# Editing a nanobody against the thioesterase YigI, one side chain at a time

The target is the medium/long-chain acyl-CoA thioesterase YigI from Paracoccaceae; the sequence shown may be one domain of it. The binder is a nanobody of 117 residues, and both chains are numbered sequentially as shown.

Target sequence: MEFDPNLPWRTIHGHGFNAHVGPVSFARVSDSEWRFFLDIEAHHINIGGVCHGGVSLTLADIGMGSGAYAAGGNRPCTTIQMDAHFIAAAKKGQRLLGAARLVRATHELAFMECELHAGGRQTLRASGVWKYLSPRKG

Starting nanobody: QVQLVESGGGLVQPGGSLRLSCAASRSSIKYKIVGWYRQAPGKERESVASHNFLRGAKYADSVKGRFTISRDNAKNTVYLQMNSLKPEDTAVYYCTTTDYVFQDKSWGQGTQVTVSS

A model of the two together, with the target as the first chain:
Amino acid sequence: MEFDPNLPWRTIHGHGFNAHVGPVSFARVSDSEWRFFLDIEAHHINIGGVCHGGVSLTLADIGMGSGAYAAGGNRPCTTIQMDAHFIAAAKKGQRLLGAARLVRATHELAFMECELHAGGRQTLRASGVWKYLSPRKG
Amino acid sequence: QVQLVESGGGLVQPGGSLRLSCAASRSSIKYKIVGWYRQAPGKERESVASHNFLRGAKYADSVKGRFTISRDNAKNTVYLQMNSLKPEDTAVYYCTTTDYVFQDKSWGQGTQVTVSS
Repeated sequence: MEFDPNLPWRTIHGHGFNAHVGPVSFARVSDSEWRFFLDIEAHHINIGGVCHGGVSLTLADIGMGSGAYAAGGNRPCTTIQMDAHFIAAAKKGQRLLGAARLVRATHELAFMECELHAGGRQTLRASGVWKYLSPRKG
Repeated sequence: QVQLVESGGGLVQPGGSLRLSCAASRSSIKYKIVGWYRQAPGKERESVASHNFLRGAKYADSVKGRFTISRDNAKNTVYLQMNSLKPEDTAVYYCTTTDYVFQDKSWGQGTQVTVSS
């Protein structure tokens, strides 16, 4: 999987925790597929000198969660469950590229999958479930 | 992009009431954070009220108990009921919507509210 500069990239700047991790670029590819990325910088590196697994997990959460949001018609949602396999390390200076896809959506849930790649290698696979939010009194 | 058009501003005496409306088009406000800001001459723009579809309404201390934000998702419209108006409420009032994920904020053109004797 390679970076495609011609996709309609938007930035998720976030606030709070997501702002600490840094901006995530996000683009819709189809009704059920999205691309996203984060550029790995010095503050993302663990003591072992590679991208912290928590950074990769946060990126996967943002990418799949934003895909679920878009799939529901820009409907806010929250993470219910996520699993991840950390397959290979990513390094400072690399672009951590993500591909998310919608497995299935119901009225209340979105089932998502994603992969992360850096340096031409897959670094992570993940899946999870997001719950669409509703007004408490409505 | 959502388009926002405010109306209902005007001149009113102290103690009076006004109801501002904000008609949204080109996109639904159903899942957006909606709000009202104001800017008095020579001052910075400030938040007056907001309505988060999950957490409900929040108000600036200066307007609590006097102003009420509401929305009608079926009409794609946001309202600000302003009661017990004071001269210090004089400002241009702006309607806003905020995207829940991207945090992009859209603004109306504003409507003037003037409170004077």

The site on the target draws on several pieces of the fold. Helices supply G65, S66, Y69 and G72, and strands supply R10, I12, F26 and C77. Loops supply N73's neighbors G72 and N74, along with G73, R75 and P76, and a separate stretch from L133 to R136. It is a mixed surface, with greasy and aromatic patches beside exposed arginines.

In the starting model, the nanobody's CDR1 residue Y31 lies against target R75 and P76. In CDR2, F53 covers P76, L133, S134 and P135, while L54 touches L133. CDR3 does the rest: D99 hydrogen-bonds to Y69, Y100 sits on Y69 and P76, V101 meets I12 and Y69, F102 fits among R10, I12 and F26, Q103 touches H15, and D104 forms a salt bridge with R10.

Each mutant is compared with the parent, meaning the best design so far. Both the structures and the verdicts are a prediction model's opinion of the interface; nothing here was measured in a lab.

1. What happens if binder F53 gains a hydroxyl, as F53Y? In the starting design, this CDR2 ring rests on target P76, L133, S134 and P135. Result: the edit is predicted to be beneficial, so F53Y joins the parent. Y53 keeps P76, S134 and P135, and its side chain now hydrogen-bonds to the backbone of L133. Nearby, Y31 also reaches N74 and L54 reaches S134. A likely reason is that tyrosine keeps the aromatic surface while adding a polar group that can use the loop's backbone.

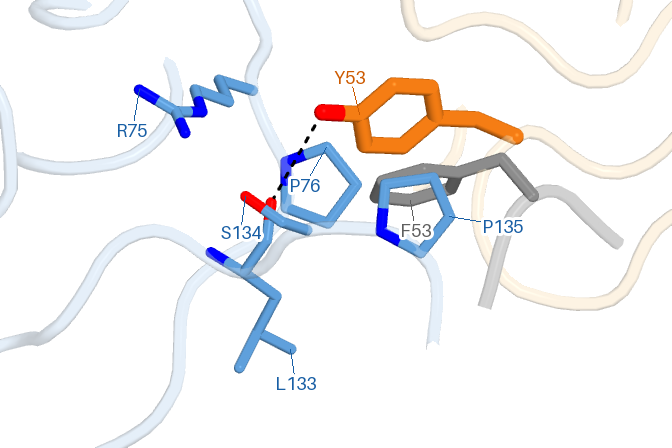
Close-up of F53Y, with the old side chain in gray, the new one in orange and target residues R75, P76, L133, S134 and P135 in blue. These views use one predicted model apiece and draw its polar contacts as dashes; a bond that most other predictions lack is treated as absent in the text.

2. Can the middle of CDR3 use a much larger side chain? V101W replaces a small valine that touches target I12 and Y69. Result: this mutant scores above the parent, and V101W is carried forward with F53Y. W101 spreads over G65, S66, Y69 and C77, hydrogen-bonds to S66, and makes a backbone hydrogen bond to Y69. The neighboring F102 now touches Y69 too. The gain probably reflects the larger aromatic surface, which covers target residues that valine did not reach.

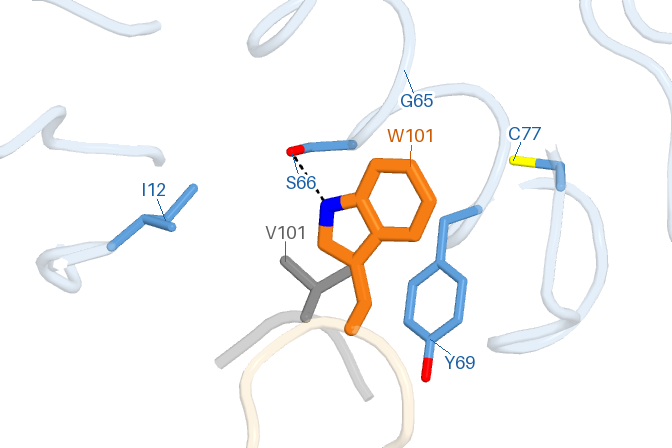
Close-up of V101W with target residues I12, G65, S66, Y69 and C77.

3. Would an aromatic ring serve at binder position 54? The edit is L54F, in CDR2, where the parent's leucine touches target L133, S134 and P135. Result: predicted to be deleterious, so leucine stays. F54 holds L133 and S134 but trades P135 for P76, and W101 loses its backbone hydrogen bond to Y69. Perhaps the bulkier, flat ring fits this loop less well than leucine does.

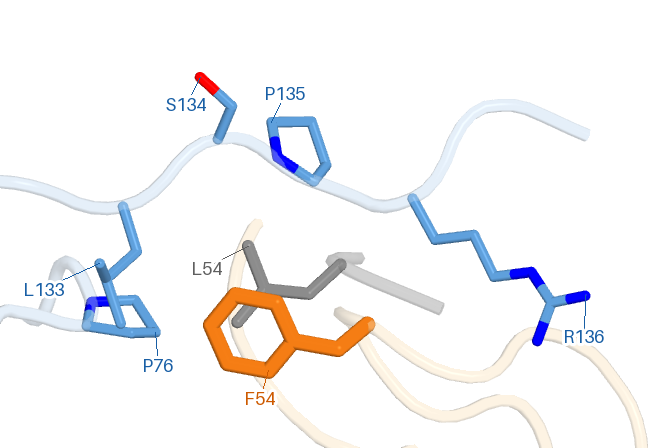
Close-up of L54F with target residues P76, L133, S134, P135 and R136.

4. Target R75 is positively charged, so could a negative charge in CDR1 pair with it? Y31E tests this, replacing a tyrosine that lies against N74, R75 and P76. Result: the mutant falls far below the parent and is dropped. E31 still touches R75 and P76, but no salt bridge appears. Y53 gains hydrogen bonds to L133 and R136, while Y100 loses its contacts with Y69 and L54 loses S134. The likely cost is the broad aromatic face, which a glutamate cannot replace.

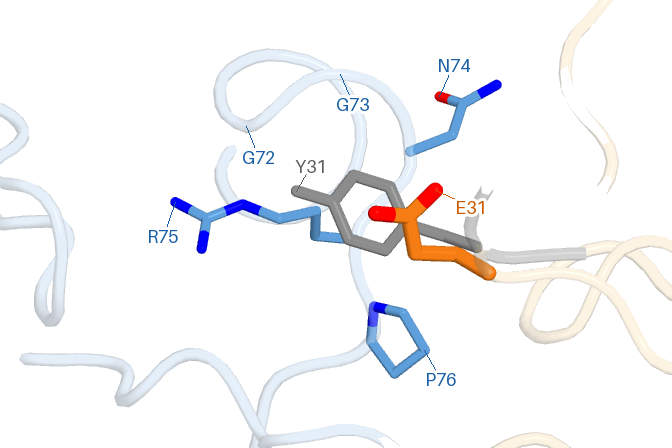
Close-up of Y31E with target residues G72, G73, N74, R75 and P76.

5. What if binder L54 becomes a rigid proline, L54P? The leucine it replaces reaches target L133, S134 and P135. Result: the model scores it below the parent, which remains unchanged. P54 touches only L133, although its backbone now hydrogen-bonds to the backbone of R136. Proline's smaller, stiffer side chain probably covers too little of the loop, and the extra backbone bond does not make up for it.

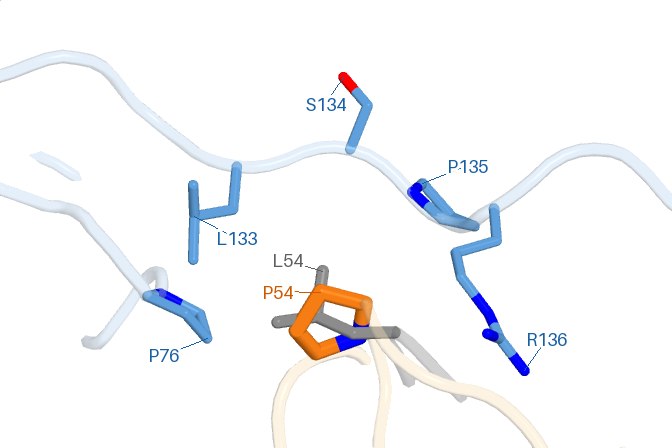
Close-up of L54P with target residues P76, L133, S134, P135 and R136.

6. Does F102 in CDR3 benefit from a hydroxyl, as position 53 seemed to? F102Y changes a phenylalanine that touches target R10, I12, F26 and Y69. Result: predicted to be neutral, so the parent keeps F102. Y102 stays against R10, I12 and Y69 but loses F26, and the backbone hydrogen bonds from Y100 and W101 to Y69 disappear. Both side chains are large aromatics, which may be why the score hardly moves; the listed losses alone would suggest a drop.

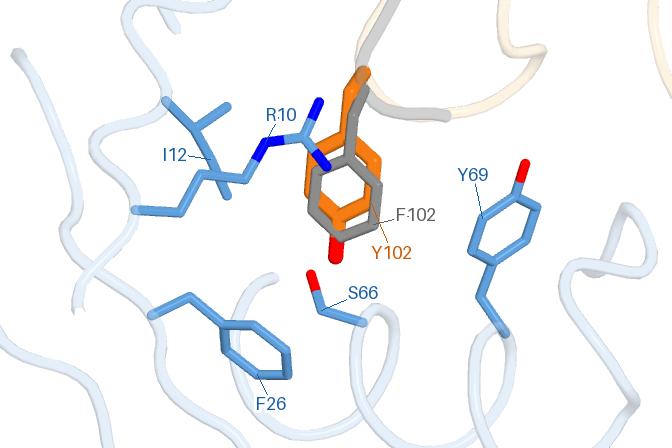
Close-up of F102Y with target residues R10, I12, F26, S66 and Y69.

7. Is the hydroxyl of binder Y100 doing any work? Y100F removes it. In the parent, this CDR3 tyrosine lies on target Y69 and P76, and its backbone hydrogen-bonds to Y69. Result: there is no real change from the parent, and Y100 is retained. F100 repeats every one of those contacts, while Y53 regains a side-chain hydrogen bond to the backbone of L133. The ring appears to matter here more than the hydroxyl, which has no listed contact of its own.

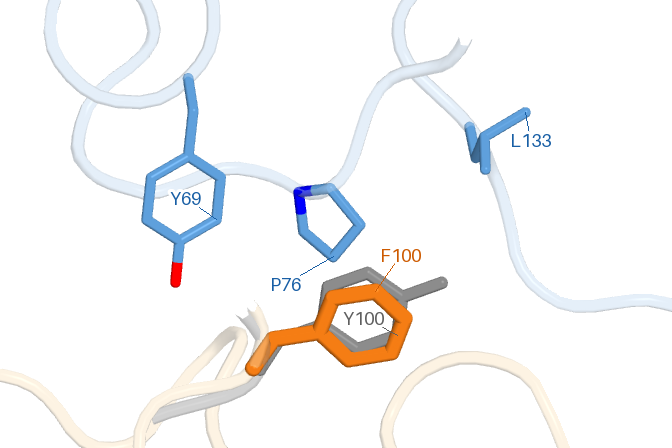
Close-up of Y100F with target residues Y69, P76 and L133.

8. Could a greasy but non-aromatic side chain fill binder position 53? Y53I replaces the parent's tyrosine, which now touches target P76 and P135. Result: this one is predicted to be deleterious, and Y53 stays. I53 keeps P135 but loses P76. Several hydrogen bonds appear, from the backbones of I53 and R55 to R136 and from D99 to N74, while W101 lets go of G65 and C77. Hydrophobicity alone seems insufficient; the flat aromatic surface probably counts.

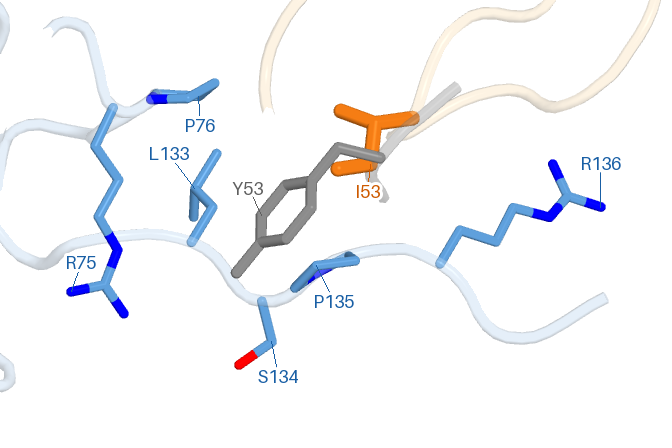
Close-up of Y53I with target residues R75, P76, L133, S134, P135 and R136.

9. Target R136 lies close to CDR2, so might an acid at position 54 find it? L54E swaps out the leucine that covers L133, S134 and P135. Result: the mutant scores below the parent, and L54 is kept. E54 makes only glancing contact with L133 and R136, with no salt bridge. Y53 picks up hydrogen bonds to L133 and R136, yet the prediction still worsens. A charged side chain is probably a poor substitute for leucine beside L133 and P135.

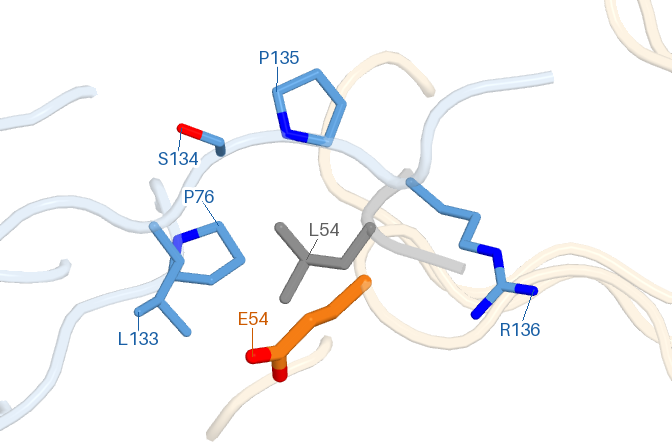
Close-up of L54E with target residues P76, L133, S134, P135 and R136.

10. How does a long, positively charged side chain behave at binder position 53? Y53K replaces the tyrosine resting on target P76 and P135. Result: it lands far below the parent and is not carried forward. K53 touches P135 but not P76, and L54 loses S134; a new backbone-to-backbone hydrogen bond to R136 does not compensate. Besides losing the ring, lysine brings positive charge to a region that already holds R75 and R136, which is a plausible reason for the large drop.

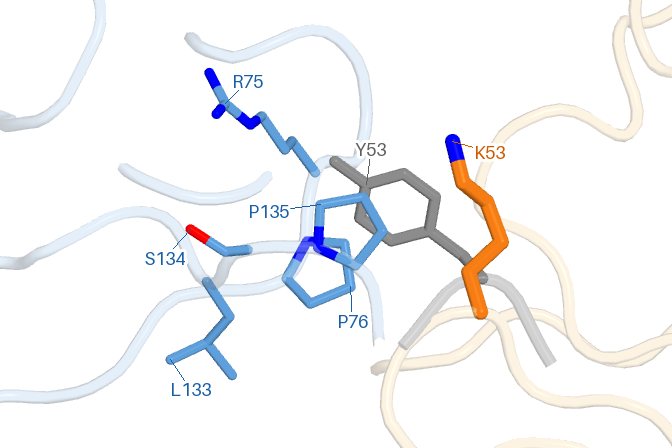
Close-up of Y53K with target residues R75, P76, L133, S134 and P135.

11. Does binder D99 need its charge, or only its shape? D99N keeps the size nearly constant and removes the charge. In the parent, this CDR3 aspartate hydrogen-bonds to target Y69 and lies against it. Result: predicted to be strongly deleterious, so D99 remains. N99 still hydrogen-bonds to Y69 but loses the close contact, and the backbone hydrogen bonds from Y100 and W101 to Y69 vanish. The negative charge is the main chemical difference, so it likely matters here.

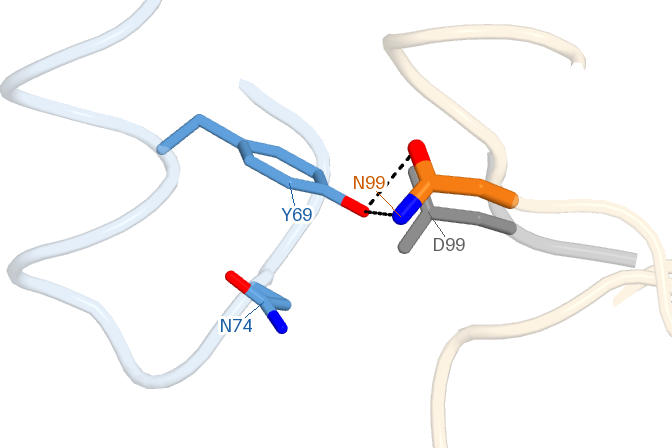
Close-up of D99N with target residues Y69 and N74.

12. If the arginines near CDR2 attract negative charge, would glutamate suit binder position 53? Y53E again replaces the tyrosine that touches target P76 and P135. Result: below the parent, which is left as it was. E53 keeps P135, loses P76, and forms a backbone-to-backbone hydrogen bond with R136, while L54 loses S134. No salt bridge appears, so the charge seems to offer little in return for the lost aromatic surface.

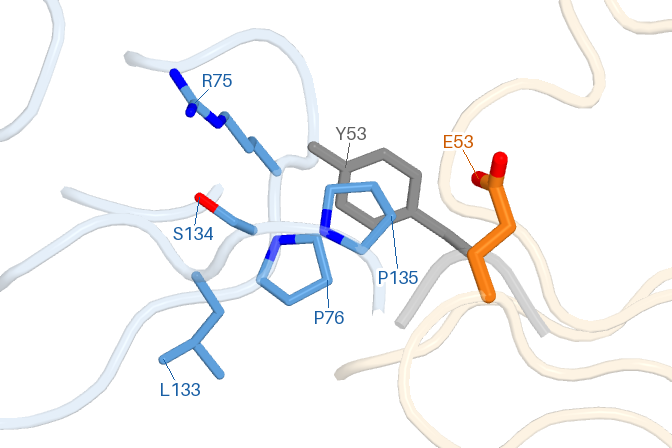
Close-up of Y53E with target residues R75, P76, L133, S134 and P135.

13. Can a small polar residue hold the CDR1 position? Y31S trims away the ring that lies on target N74, R75 and P76. Result: the prediction is far worse than for the parent, and Y31 is kept. S31 hydrogen-bonds to the backbone of N74 and still touches P76, but contact with R75 is gone. Y53 gains hydrogen bonds to L133 and R136, while W101 loses its backbone hydrogen bond to Y69. One small hydrogen bond probably cannot replace a whole aromatic side chain.

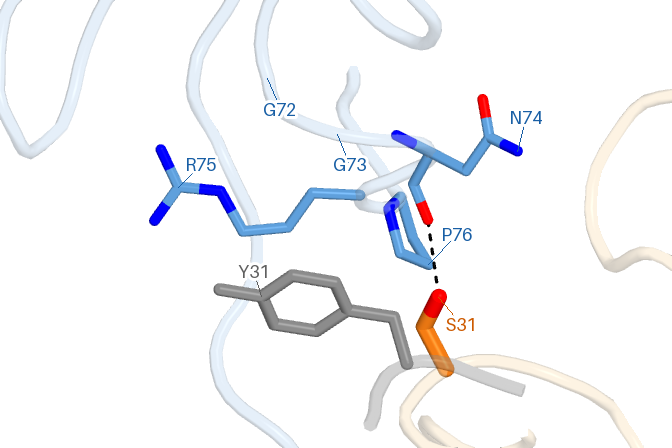
Close-up of Y31S with target residues G72, G73, N74, R75 and P76.

14. Is a smaller, more polar ring enough at binder position 53? Y53H replaces the tyrosine on target P76 and P135 with histidine. Result: the edit is predicted to be deleterious, and the parent keeps Y53. H53 touches both prolines and adds a backbone-to-backbone hydrogen bond with R136, so the contacts do not explain the loss. Histidine's smaller and more polar ring may simply be less favorable against them.

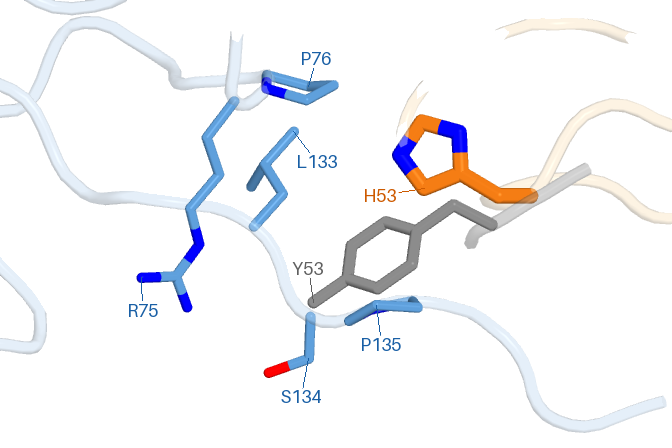
Close-up of Y53H with target residues R75, P76, L133, S134 and P135.

15. How much depends on the bulk of binder W101? W101S cuts it down to serine. The parent's tryptophan covers target G65, S66, Y69 and C77, hydrogen-bonds to S66, and makes a backbone hydrogen bond to Y69. Result: the mutant scores below the parent, so W101 stays. S101 keeps the backbone bond and some contact with Y69 but loses G65, S66 and C77. New hydrogen bonds from Y53 to L133 and from D99 to N74 do not rescue it. The missing aromatic surface is the likely cause.

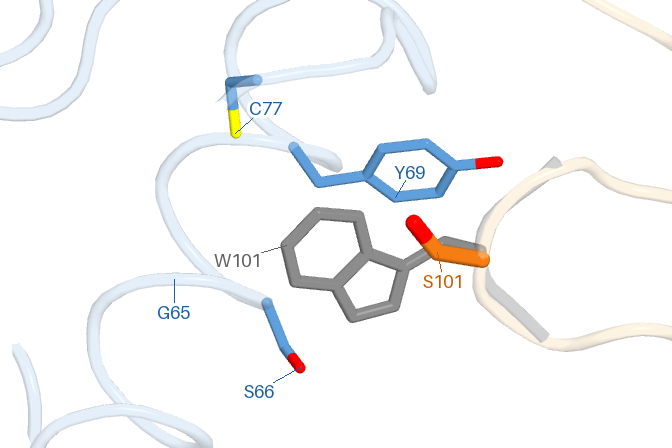
Close-up of W101S with target residues G65, S66, Y69 and C77.

16. And if position 101 carries a negative charge instead? W101D replaces the same tryptophan, with its contacts to target G65, S66, Y69 and C77. Result: far below the parent, and the edit is discarded. D101 touches only Y69. D99 loses both its hydrogen bond and its contact with Y69, and F102 loses F26. A small, charged side chain probably suits this pocket-facing tryptophan position badly, and the disturbance reaches its neighbors.

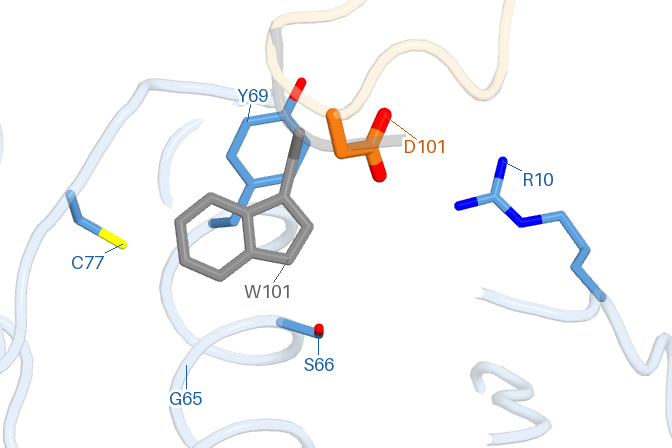
Close-up of W101D with target residues R10, G65, S66, Y69 and C77.

The overall best is the parent carrying F53Y and V101W, predicted to score far above the starting design.

Final nanobody: QVQLVESGGGLVQPGGSLRLSCAASRSSIKYKIVGWYRQAPGKERESVASHNYLRGAKYADSVKGRFTISRDNAKNTVYLQMNSLKPEDTAVYYCTTTDYWFQDKSWGQGTQVTVSS

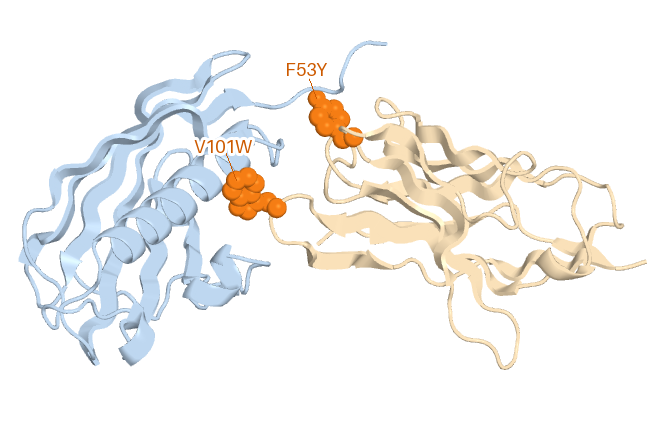
The whole final complex, with the target in pale blue, the binder in pale orange, and the side chains that differ from the start, Y53 and W101, as orange spheres.

What does this target want from a binder? The predictions favor aromatic side chains at most of the key positions. Position 31 wants tyrosine against N74, R75 and P76; glutamate and serine both cost a great deal. Position 53 also favors tyrosine, above phenylalanine and above every isoleucine, histidine, glutamate or lysine replacement, with lysine faring especially badly. Between them, L54 works best as leucine against L133, S134 and P135: phenylalanine, proline and glutamate all score lower.

In CDR3, position 101 favors a large aromatic. Tryptophan scores above valine and serine, and far above aspartate. Position 99 favors aspartate beside Y69, since even the close mimic asparagine falls sharply. Positions 100 and 102 tolerate either phenylalanine or tyrosine; nothing but these two aromatics was tried there. D104, with its salt bridge to R10, was never varied, so its importance remains an open question.

The main thing to avoid is giving up broad side-chain contact for a charge or a lone hydrogen bond. Acids placed near R75 and R136 formed no salt bridges in these models, and new backbone bonds to R136 never coincided with a better prediction.